Designing a minibinder against a phage gp6-like head-tail connector protein

The surface covered by the binder ran along a helical face of the target, rich in alanine and glycine and bordered by arginines, and continued onto strands near the N-terminus. That target was a phage gp6-like head-tail connector protein from Alphaproteobacteria, and the 63-residue binder met it with two helices and their connecting loop.

Target sequence: MSLTLLSPPAAEPVTLAELKAHLRVTSDDEDALVTGMLVAAVRAIEARGGLALMPQQWRLTLDAAPEETLFLPLSPVSAIDAVSVIDGDGDPRTVSPSLYDAVLGAGARIRPAGPWPLPVPKVGGVHVDFTAGYEDAGAVPAPLKQAVLTLAAFFFETREAAGETRIYAVPRSVDALIAPYKEARL

Starting binder: DDDDYEFYEALVRFPRFLLRLARRADASGSDDDAPFSPEDEERIDQLYAELMQAFLNAEERRR

Backbone model:
Amino acid sequence: MSLTLLSPPAAEPVTLAELKAHLRVTSDDEDALVTGMLVAAVRAIEARGGLALMPQQWRLTLDAAPEETLFLPLSPVSAIDAVSVIDGDGDPRTVSPSLYDAVLGAGARIRPAGPWPLPVPKVGGVHVDFTAGYEDAGAVPAPLKQAVLTLAAFFFETREAAGETRIYAVPRSVDALIAPYKEARL
Amino acid sequence: DDDDYEFYEALVRFPRFLLRLARRADASGSDDDAPFSPEDEERIDQLYAELMQAFLNAEERRR
């Protein structure tokens, strides 16, 4: 299976001002640095937990129609945007929503509910396009916002060593904050 | 598992890239509303997709 980013998140779950308050930074002189550490923390948490914190669109690519329940690899999922099968000429054919059952949210999954077009698609010829993330920053659980702030602060405090061969360890407190949402993804 | 070296290496590279990018933006006196250029944001998105692919690969190895 593979993932392709179709639409990146347009915003972060925590504002620059919120992070600066957490860091006790009052100057605007390092706003690009603080923004960069915020983005790095959000993306690291998303990948660490299999999470999408803010709305974003992905394509899951498969070689064949799923025979059983297909769990989506990111959580929470707000929509199945399209399911397509690609023929030998590279032309997409839409799988009607009537041909699969879907469950959204934290444990999002799809199951075929009838025969899909092109029973033998080309290799990598099954696309599941979906939107993941919480509705807006206000809907993001407080523990995940705290994880973002904690990890961004860690990156900021260790920034002088970041260009070295040092290995960043994700703080155990960050993993503890993520753990319930990683498990709910099931 | 949590000791997956490939995924761990991707997690380390991402903040280093963002730090390098941010230092360049601050040194140039970039626009307040858009600290990164569209080109740089495209590169950030590409690395994000690569990081998420590494996550997916690690999850598949657990099966």
């Amino acid at each position: 299976m593979s993932l392709t980013l179709l639409s990146p998140p347009a915003a972060e779950p925590v504002t620059l001002a919120e992070l600066k308050a957490h860091l006790r930074v009052t100057s605007d002189d390092e706003d690009a640095l603080v923004t960069g550490m915020l983005v790095a923390a959000v993306r690291a948490i998303e990948a660490r937990g299999g999470l999408a914190l803010m709305p974003q669109q992905w394509r899951l690519t498969l070689d064949a129609a799923p025979e059983e329940t297909l769990f989506l690899p990111l959580s929470p999922v707000s929509a199945i945007d399209a399911v397509s099968v690609i023929d030998g000429d590279g032309d997409p054919r839409t799988v009607s929503p009537s041909l699969y059952d879907a469950v959204l949210g934290a444990g999002a999954r799809i199951r075929p509910a009838g025969p899909w077009p092109l029973p033998v698609p080309k290799v990598g010829g099954v696309h599941v396009d979906f939107t993941a993330g919480y509705e807006d920053a206000g809907a993001v659980p407080a523990p995940l916002k705290q994880a973002v702030l904690t990890l961004a602060a860690f990156f900021f405090e260790t920034r002088e060593a970041a260009g070295e061969t040092r290995i960043y360890a994700v703080p155990r407190s960050v993993d503890a904050l993520i753990a319930p949402y990683k498990e709910a993804r099931l | 598992d949590d000791d997956d070296y490939e995924f761990y290496e991707a997690l380390v590279r991402f903040p280093r890239f963002l730090l390098r990018l941010a230092r360049r933006a601050d040194a140039s006196g970039s626009d307040d509303d858009a600290p990164f250029s569209p080109e740089d944001e495209e590169r950030i998105d590409q690395l994000y997709a690569e990081l998420m692919q590494a996550f997916l690969n690690a999850e598949e190895r657990r099966r």

Every structure and effect described here came from computing and comparing predicted complexes, not from measurement. Each variant was built on the best design so far, the incumbent, and judged against it.

1. F7W with F55L yielded a binder predicted to grip the target less firmly than the starting design. Both phenylalanines had rested on target Ala47. Trp7 kept only target Arg48, while Leu55 grazed Ala47 and lost target Gly50, so thinner coverage of this patch may have been the cost.

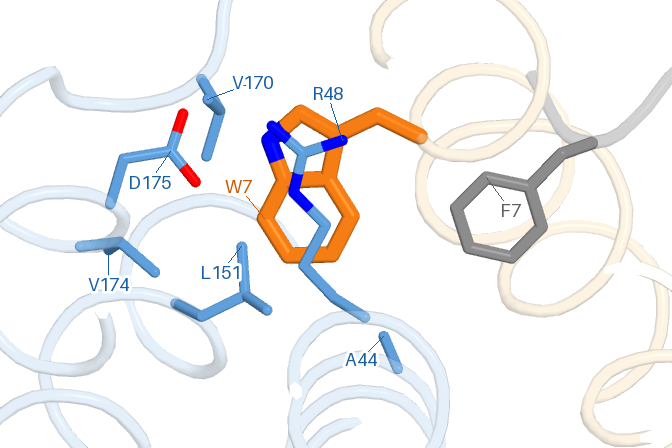
F7W near target Arg48 and Leu151, with the old binder overlaid on the new pose, the old side chain gray, the new orange and target residues blue. The close-ups each come from a single predicted structure, whose polar contacts are dashed; the description keeps to bonds found in a majority of the models.

2. The variant with D26N and R63Q behaved in the prediction as an improved binder and became the incumbent. Asn26 kept the aspartate's hydrogen bonds to the backbone of target Ala32 and Leu33 and added packing against Leu33. Removing a negative charge beside target Glu30 plausibly helped, although Gln63, which only brushed target Leu186, was not tested separately.

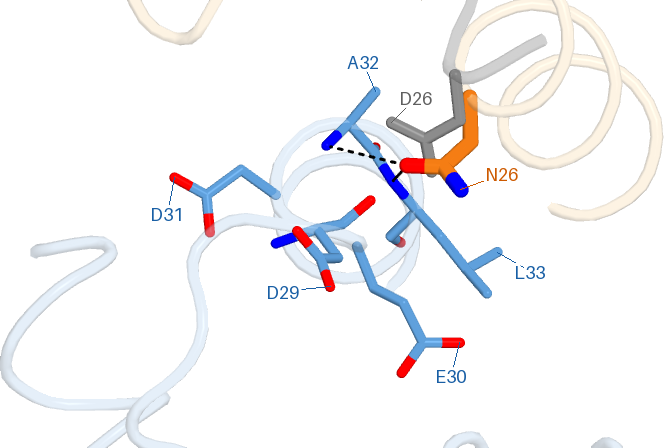
D26N beside target Glu30, Ala32 and Leu33.

3. After V12R, R16E and L19F, the predicted affinity was about the same, and the incumbent stayed. Phe19 kept the leucine's contacts with target Met37 and Phe155 and, like Glu16, reached target Tyr168, which Arg12 scarcely met. The extra packing brought no evident net gain.

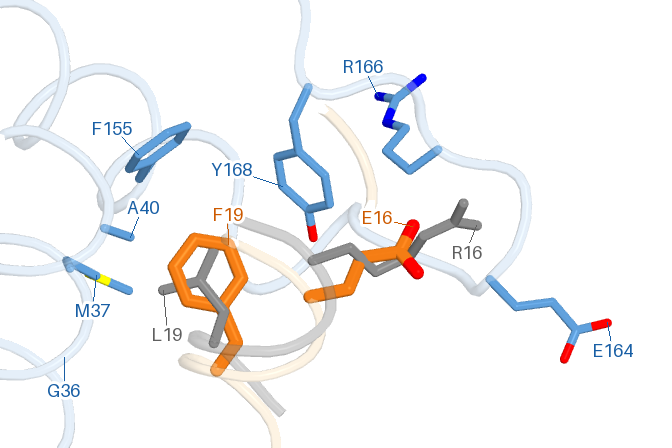
L19F and R16E near target Met37, Phe155 and Tyr168.

4. Introducing F7L, N26F and F55I greatly decreased the predicted affinity, and the binder could not be placed reliably. Phenylalanine cannot supply an asparagine's side-chain hydrogen bonds, and the aromatic rings that had met target Ala47, Gly50 and Pro73 were also gone. Any of these losses could have mattered.

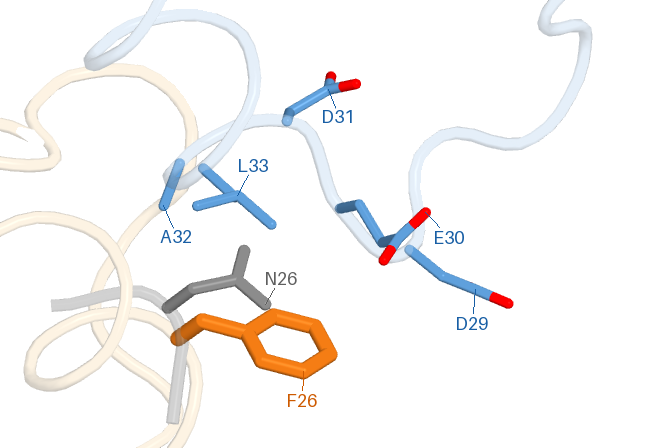
N26F beside target Glu30, Ala32 and Leu33.

5. L11E, D32P and F55W yielded a binder expected to grip more firmly, and all three were carried forward. Glu11 turned simple packing against target Arg48 into a salt bridge. Pro32 removed a negative charge near target Asp28 and Asp31, and its backbone hydrogen-bonded to target Thr35. Trp55 retained target Gly50 and Pro73, spread onto Ala47 and Gly49, and bonded to the Ala47 backbone. Each change made chemical sense, but none was isolated.

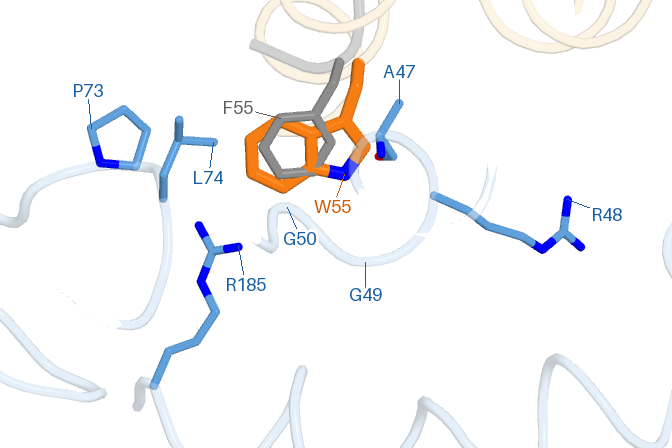
F55W with target Ala47, Gly49, Gly50 and Pro73.

6. The variant with L19F and L51Y was modelled as roughly equivalent to the incumbent and was not kept. Phe19 met target Met37 and Phe155 just as leucine had, while Tyr51 added target Ala44 to the existing Ala47 contact. Again, a larger residue at binder position 19 seemed tolerated but unrewarded.

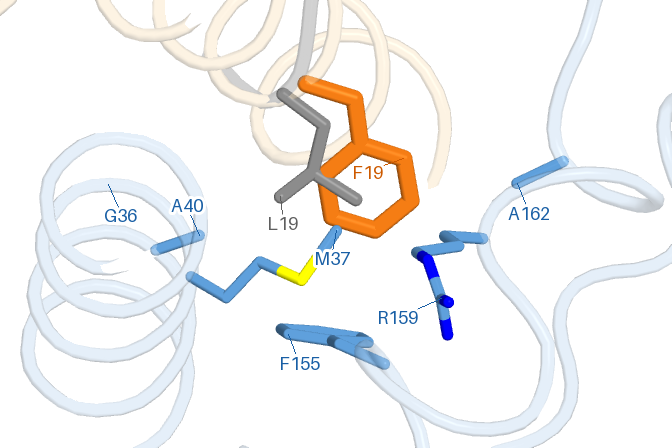
L19F near target Met37 and Phe155.

7. After Y48Q and L51A, the computed affinity was far lower. Tyr48 had packed against target Leu5, Arg43, Glu46 and Trp58 while hydrogen-bonding to Glu46 and Gln56. Glutamine kept the Glu46 bond but lost Leu5 and Gln56, and Ala51 hardly reached target Ala47. Together, the smaller side chains probably left this region underfilled.

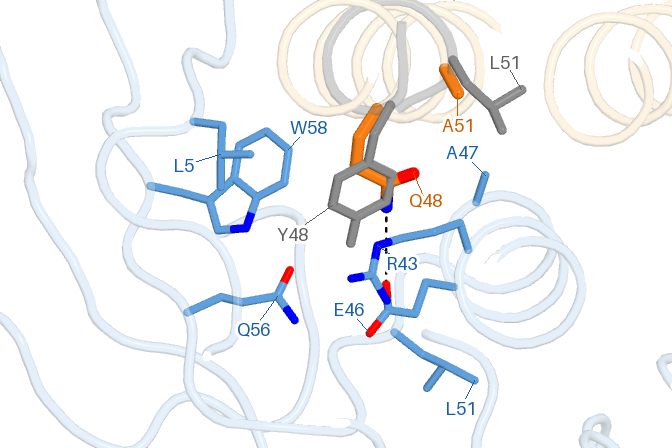
Y48Q and L51A among target Glu46, Ala47, Gln56 and Trp58.

8. Introducing R16M, L18D and Y48P sharply decreased the expected affinity, and the binder settled in a different pose. Met16 lost the arginine's bonds to the target backbone, Asp18 left target Val39 and Ala40, and Pro48 lay near target Met37 rather than Trp58. A charge on a nonpolar face and a proline within a helix were both plausible causes.

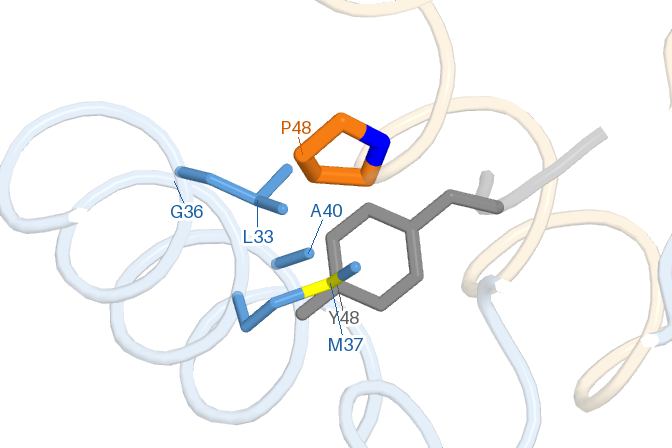
Y48P near target Leu33, Gly36 and Met37, with the old binder overlaid on the new pose.

9. E11Q with L56E yielded a binder predicted to grip far less firmly, with no dependable placement. Neutral glutamine could not preserve the salt bridge to target Arg48, and glutamate put a charge where Leu56 had covered target Met1, Ser2 and Leu3. Either replacement might have been responsible.

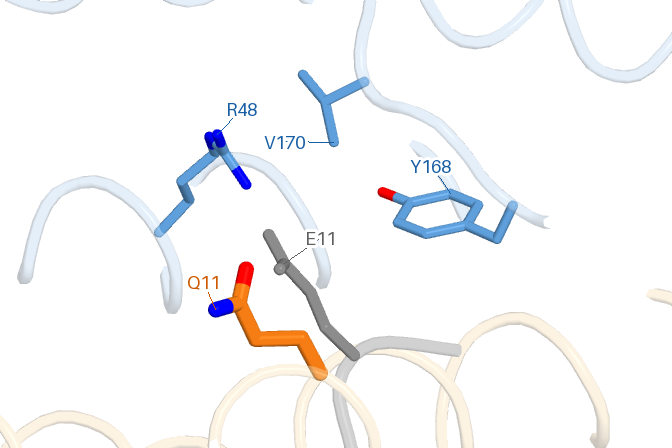
E11Q near target Arg48, with the variant overlaid on the earlier pose.

10. The variant with E11V and P35Q behaved in the prediction as a severely compromised binder. Val11 exchanged the salt bridge for contacts with target Phe155 and Val170, while Gln35 gave up the proline's hold on target Ala32 and Thr35. The new nonpolar contacts apparently could not compensate.

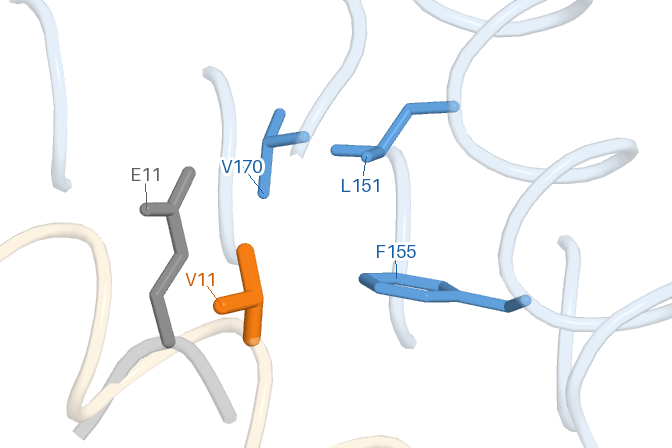
E11V near target Phe155 and Val170, with the old binder overlaid on the new pose.

11. After F14L, A25F and L51R, the modelled affinity was much lower. Each position kept its target partner, Arg43, Ala32 and Ala47 respectively, so the local contacts explained little. The binder shifted, however, and its Pro15 and Leu19 both lost target Phe155, which may have contributed.

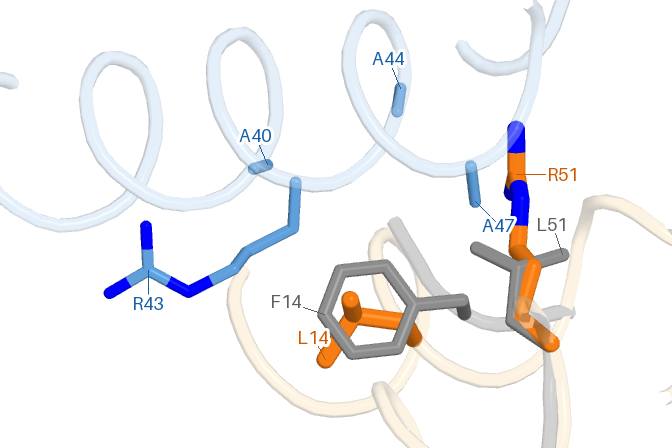
F14L and L51R near target Arg43 and Ala47.

12. Introducing M52F and Q53M greatly reduced the predicted affinity and left the binding position uncertain. Flexible Met52 had fitted among target Glu46, Ala47, Trp58 and Leu74, where a rigid ring may have been too bulky. Methionine was also a poor substitute for Gln53, which had hydrogen-bonded to the backbone of target Leu3.

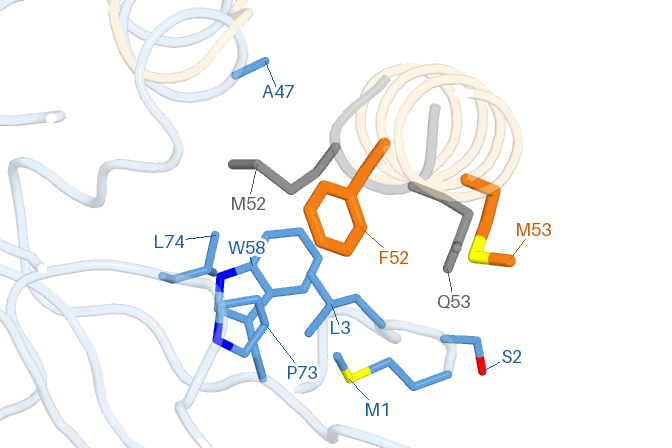
M52F and Q53M near target Leu3, Trp58 and Leu74, with the variant overlaid on the earlier pose.

13. R23D, P32V and Q53M yielded a binder computed to grip less firmly. Their predecessors' hydrogen bonds to target Arg159, Thr35 and Leu3 disappeared, as did those from binder Asn26 to target Ala32 and Leu33. Val32 and Met53 still lay against the target, suggesting that packing did not make up for the polar contacts.

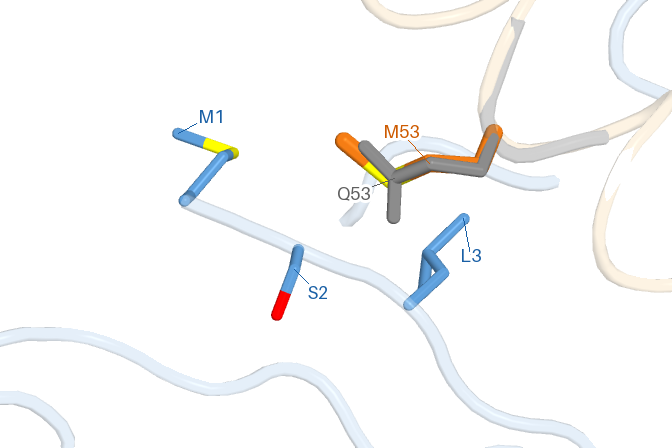
Q53M beside target Met1, Ser2 and Leu3.

14. The variant with L51Y and M52L was predicted to be a much poorer binder, with no trustworthy pose. Tyr51 had been tolerated in variant 6, albeit with a different companion, so suspicion fell on Leu52. Branched leucine may not have fitted where methionine lay against target Trp58 and Leu74.

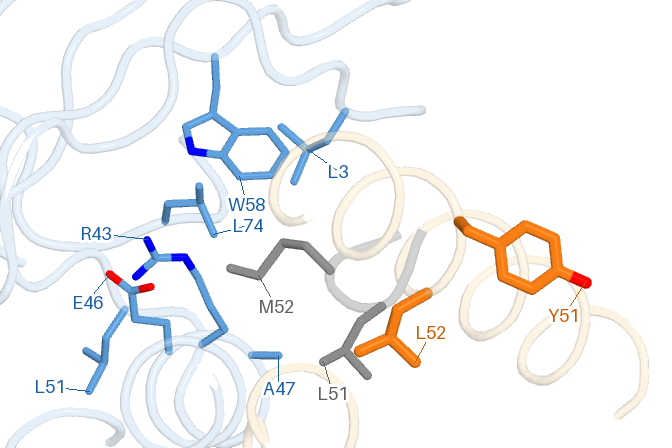
M52L and L51Y near target Ala47, Trp58 and Leu74, with the variant overlaid on the earlier pose.

15. After R16H, A22D and D45N, the expected affinity was far lower. His16 lost the bonds to the backbone of target Glu164 and Arg166, while Asn45 kept target Leu5 and Pro8. Asp22 gained a bond to the backbone of target Leu33 but left Gly36, and binder Asn26 lost target Asp29 and Glu30. A new carboxylate near that acidic loop may have been unwelcome.

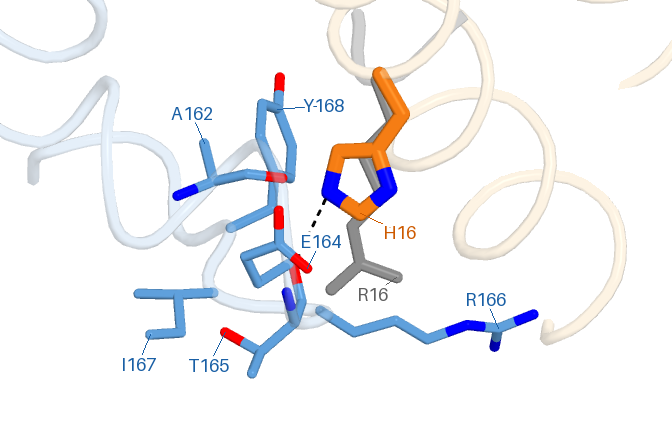
R16H near target Glu164 and Arg166.

16. Introducing P15L, R16E and E60L increased the predicted affinity, giving a new incumbent. Leu15 kept target Phe155 and traded Tyr168 for Ala40, and removing proline may have steadied the helix. Leu60 lost a hydrogen bond but offered target Met1 a nonpolar neighbour. Glu16 surrendered the arginine's bonds to the target backbone, so these seemed dispensable here, though the individual contributions remained unresolved.

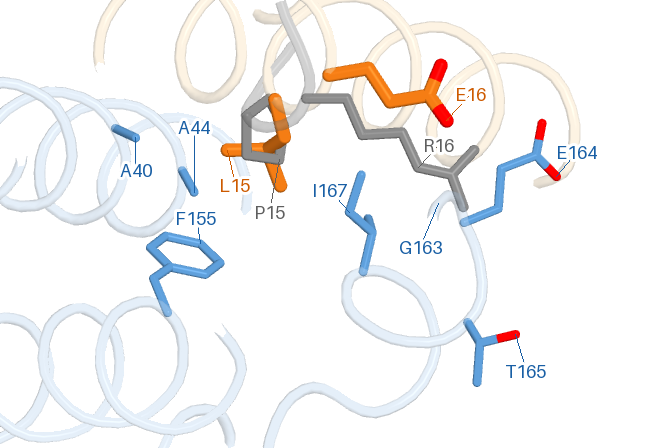
P15L and R16E near target Ala40, Phe155 and Glu164.

17. E11W, A22H and A49V yielded a binder predicted to grip far less firmly. Trp11 reached target Ala44, Phe155, Tyr168 and Val170 but forfeited the Arg48 salt bridge. His22 lost target Gly36, Val49 added target Leu5, and binder Leu19 came away from target Met37 and Phe155. The added bulk seemed to displace useful contacts.

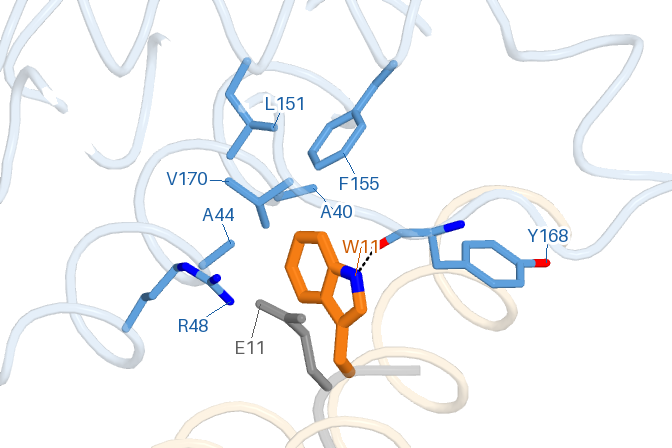
E11W among target Ala44, Arg48, Phe155 and Tyr168.

The best design was variant 16, predicted to bind far better than the start and modelled with a confident interface. It carried L11E, P15L, R16E, D26N, D32P, F55W, E60L and R63Q.

Final binder: DDDDYEFYEAEVRFLEFLLRLARRANASGSDPDAPFSPEDEERIDQLYAELMQAWLNAELRRQ

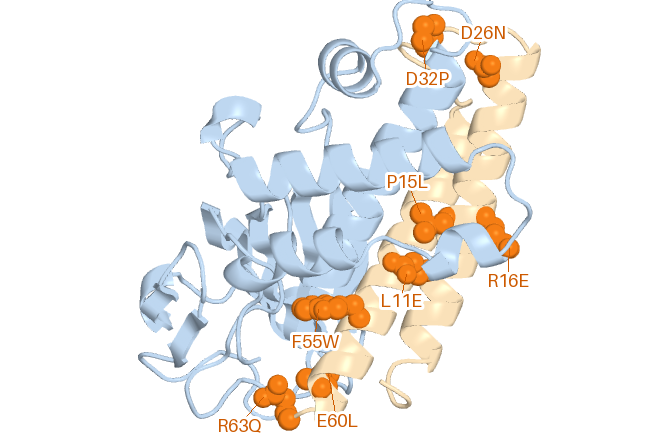
The final complex, with the target pale blue, the binder pale orange and side chains changed from the start as orange spheres.

On the binder's first helix, the predictions favored a glutamate at position 11 facing target Arg48, nonpolar side chains at 7, 14, 15, 18 and 19, a small residue at 22, and a neutral hydrogen-bonding one at 26 beside the target's acidic loop. In the binder's loop, they favored prolines at 32 and 35.

On the second helix, they favored Tyr48 for both packing and hydrogen bonds, flexible Met52 against target Trp58, Gln53 for the target backbone, broad Trp55 over target Gly49 and Gly50, and leucines at 56 and 60 against the target's N-terminus. Because replacements came in groups, these preferences remained inferences. The predictions generally argued against giving up the salt bridge, charging the nonpolar contacts, enlarging position 22, or disturbing binder Tyr48 and Met52.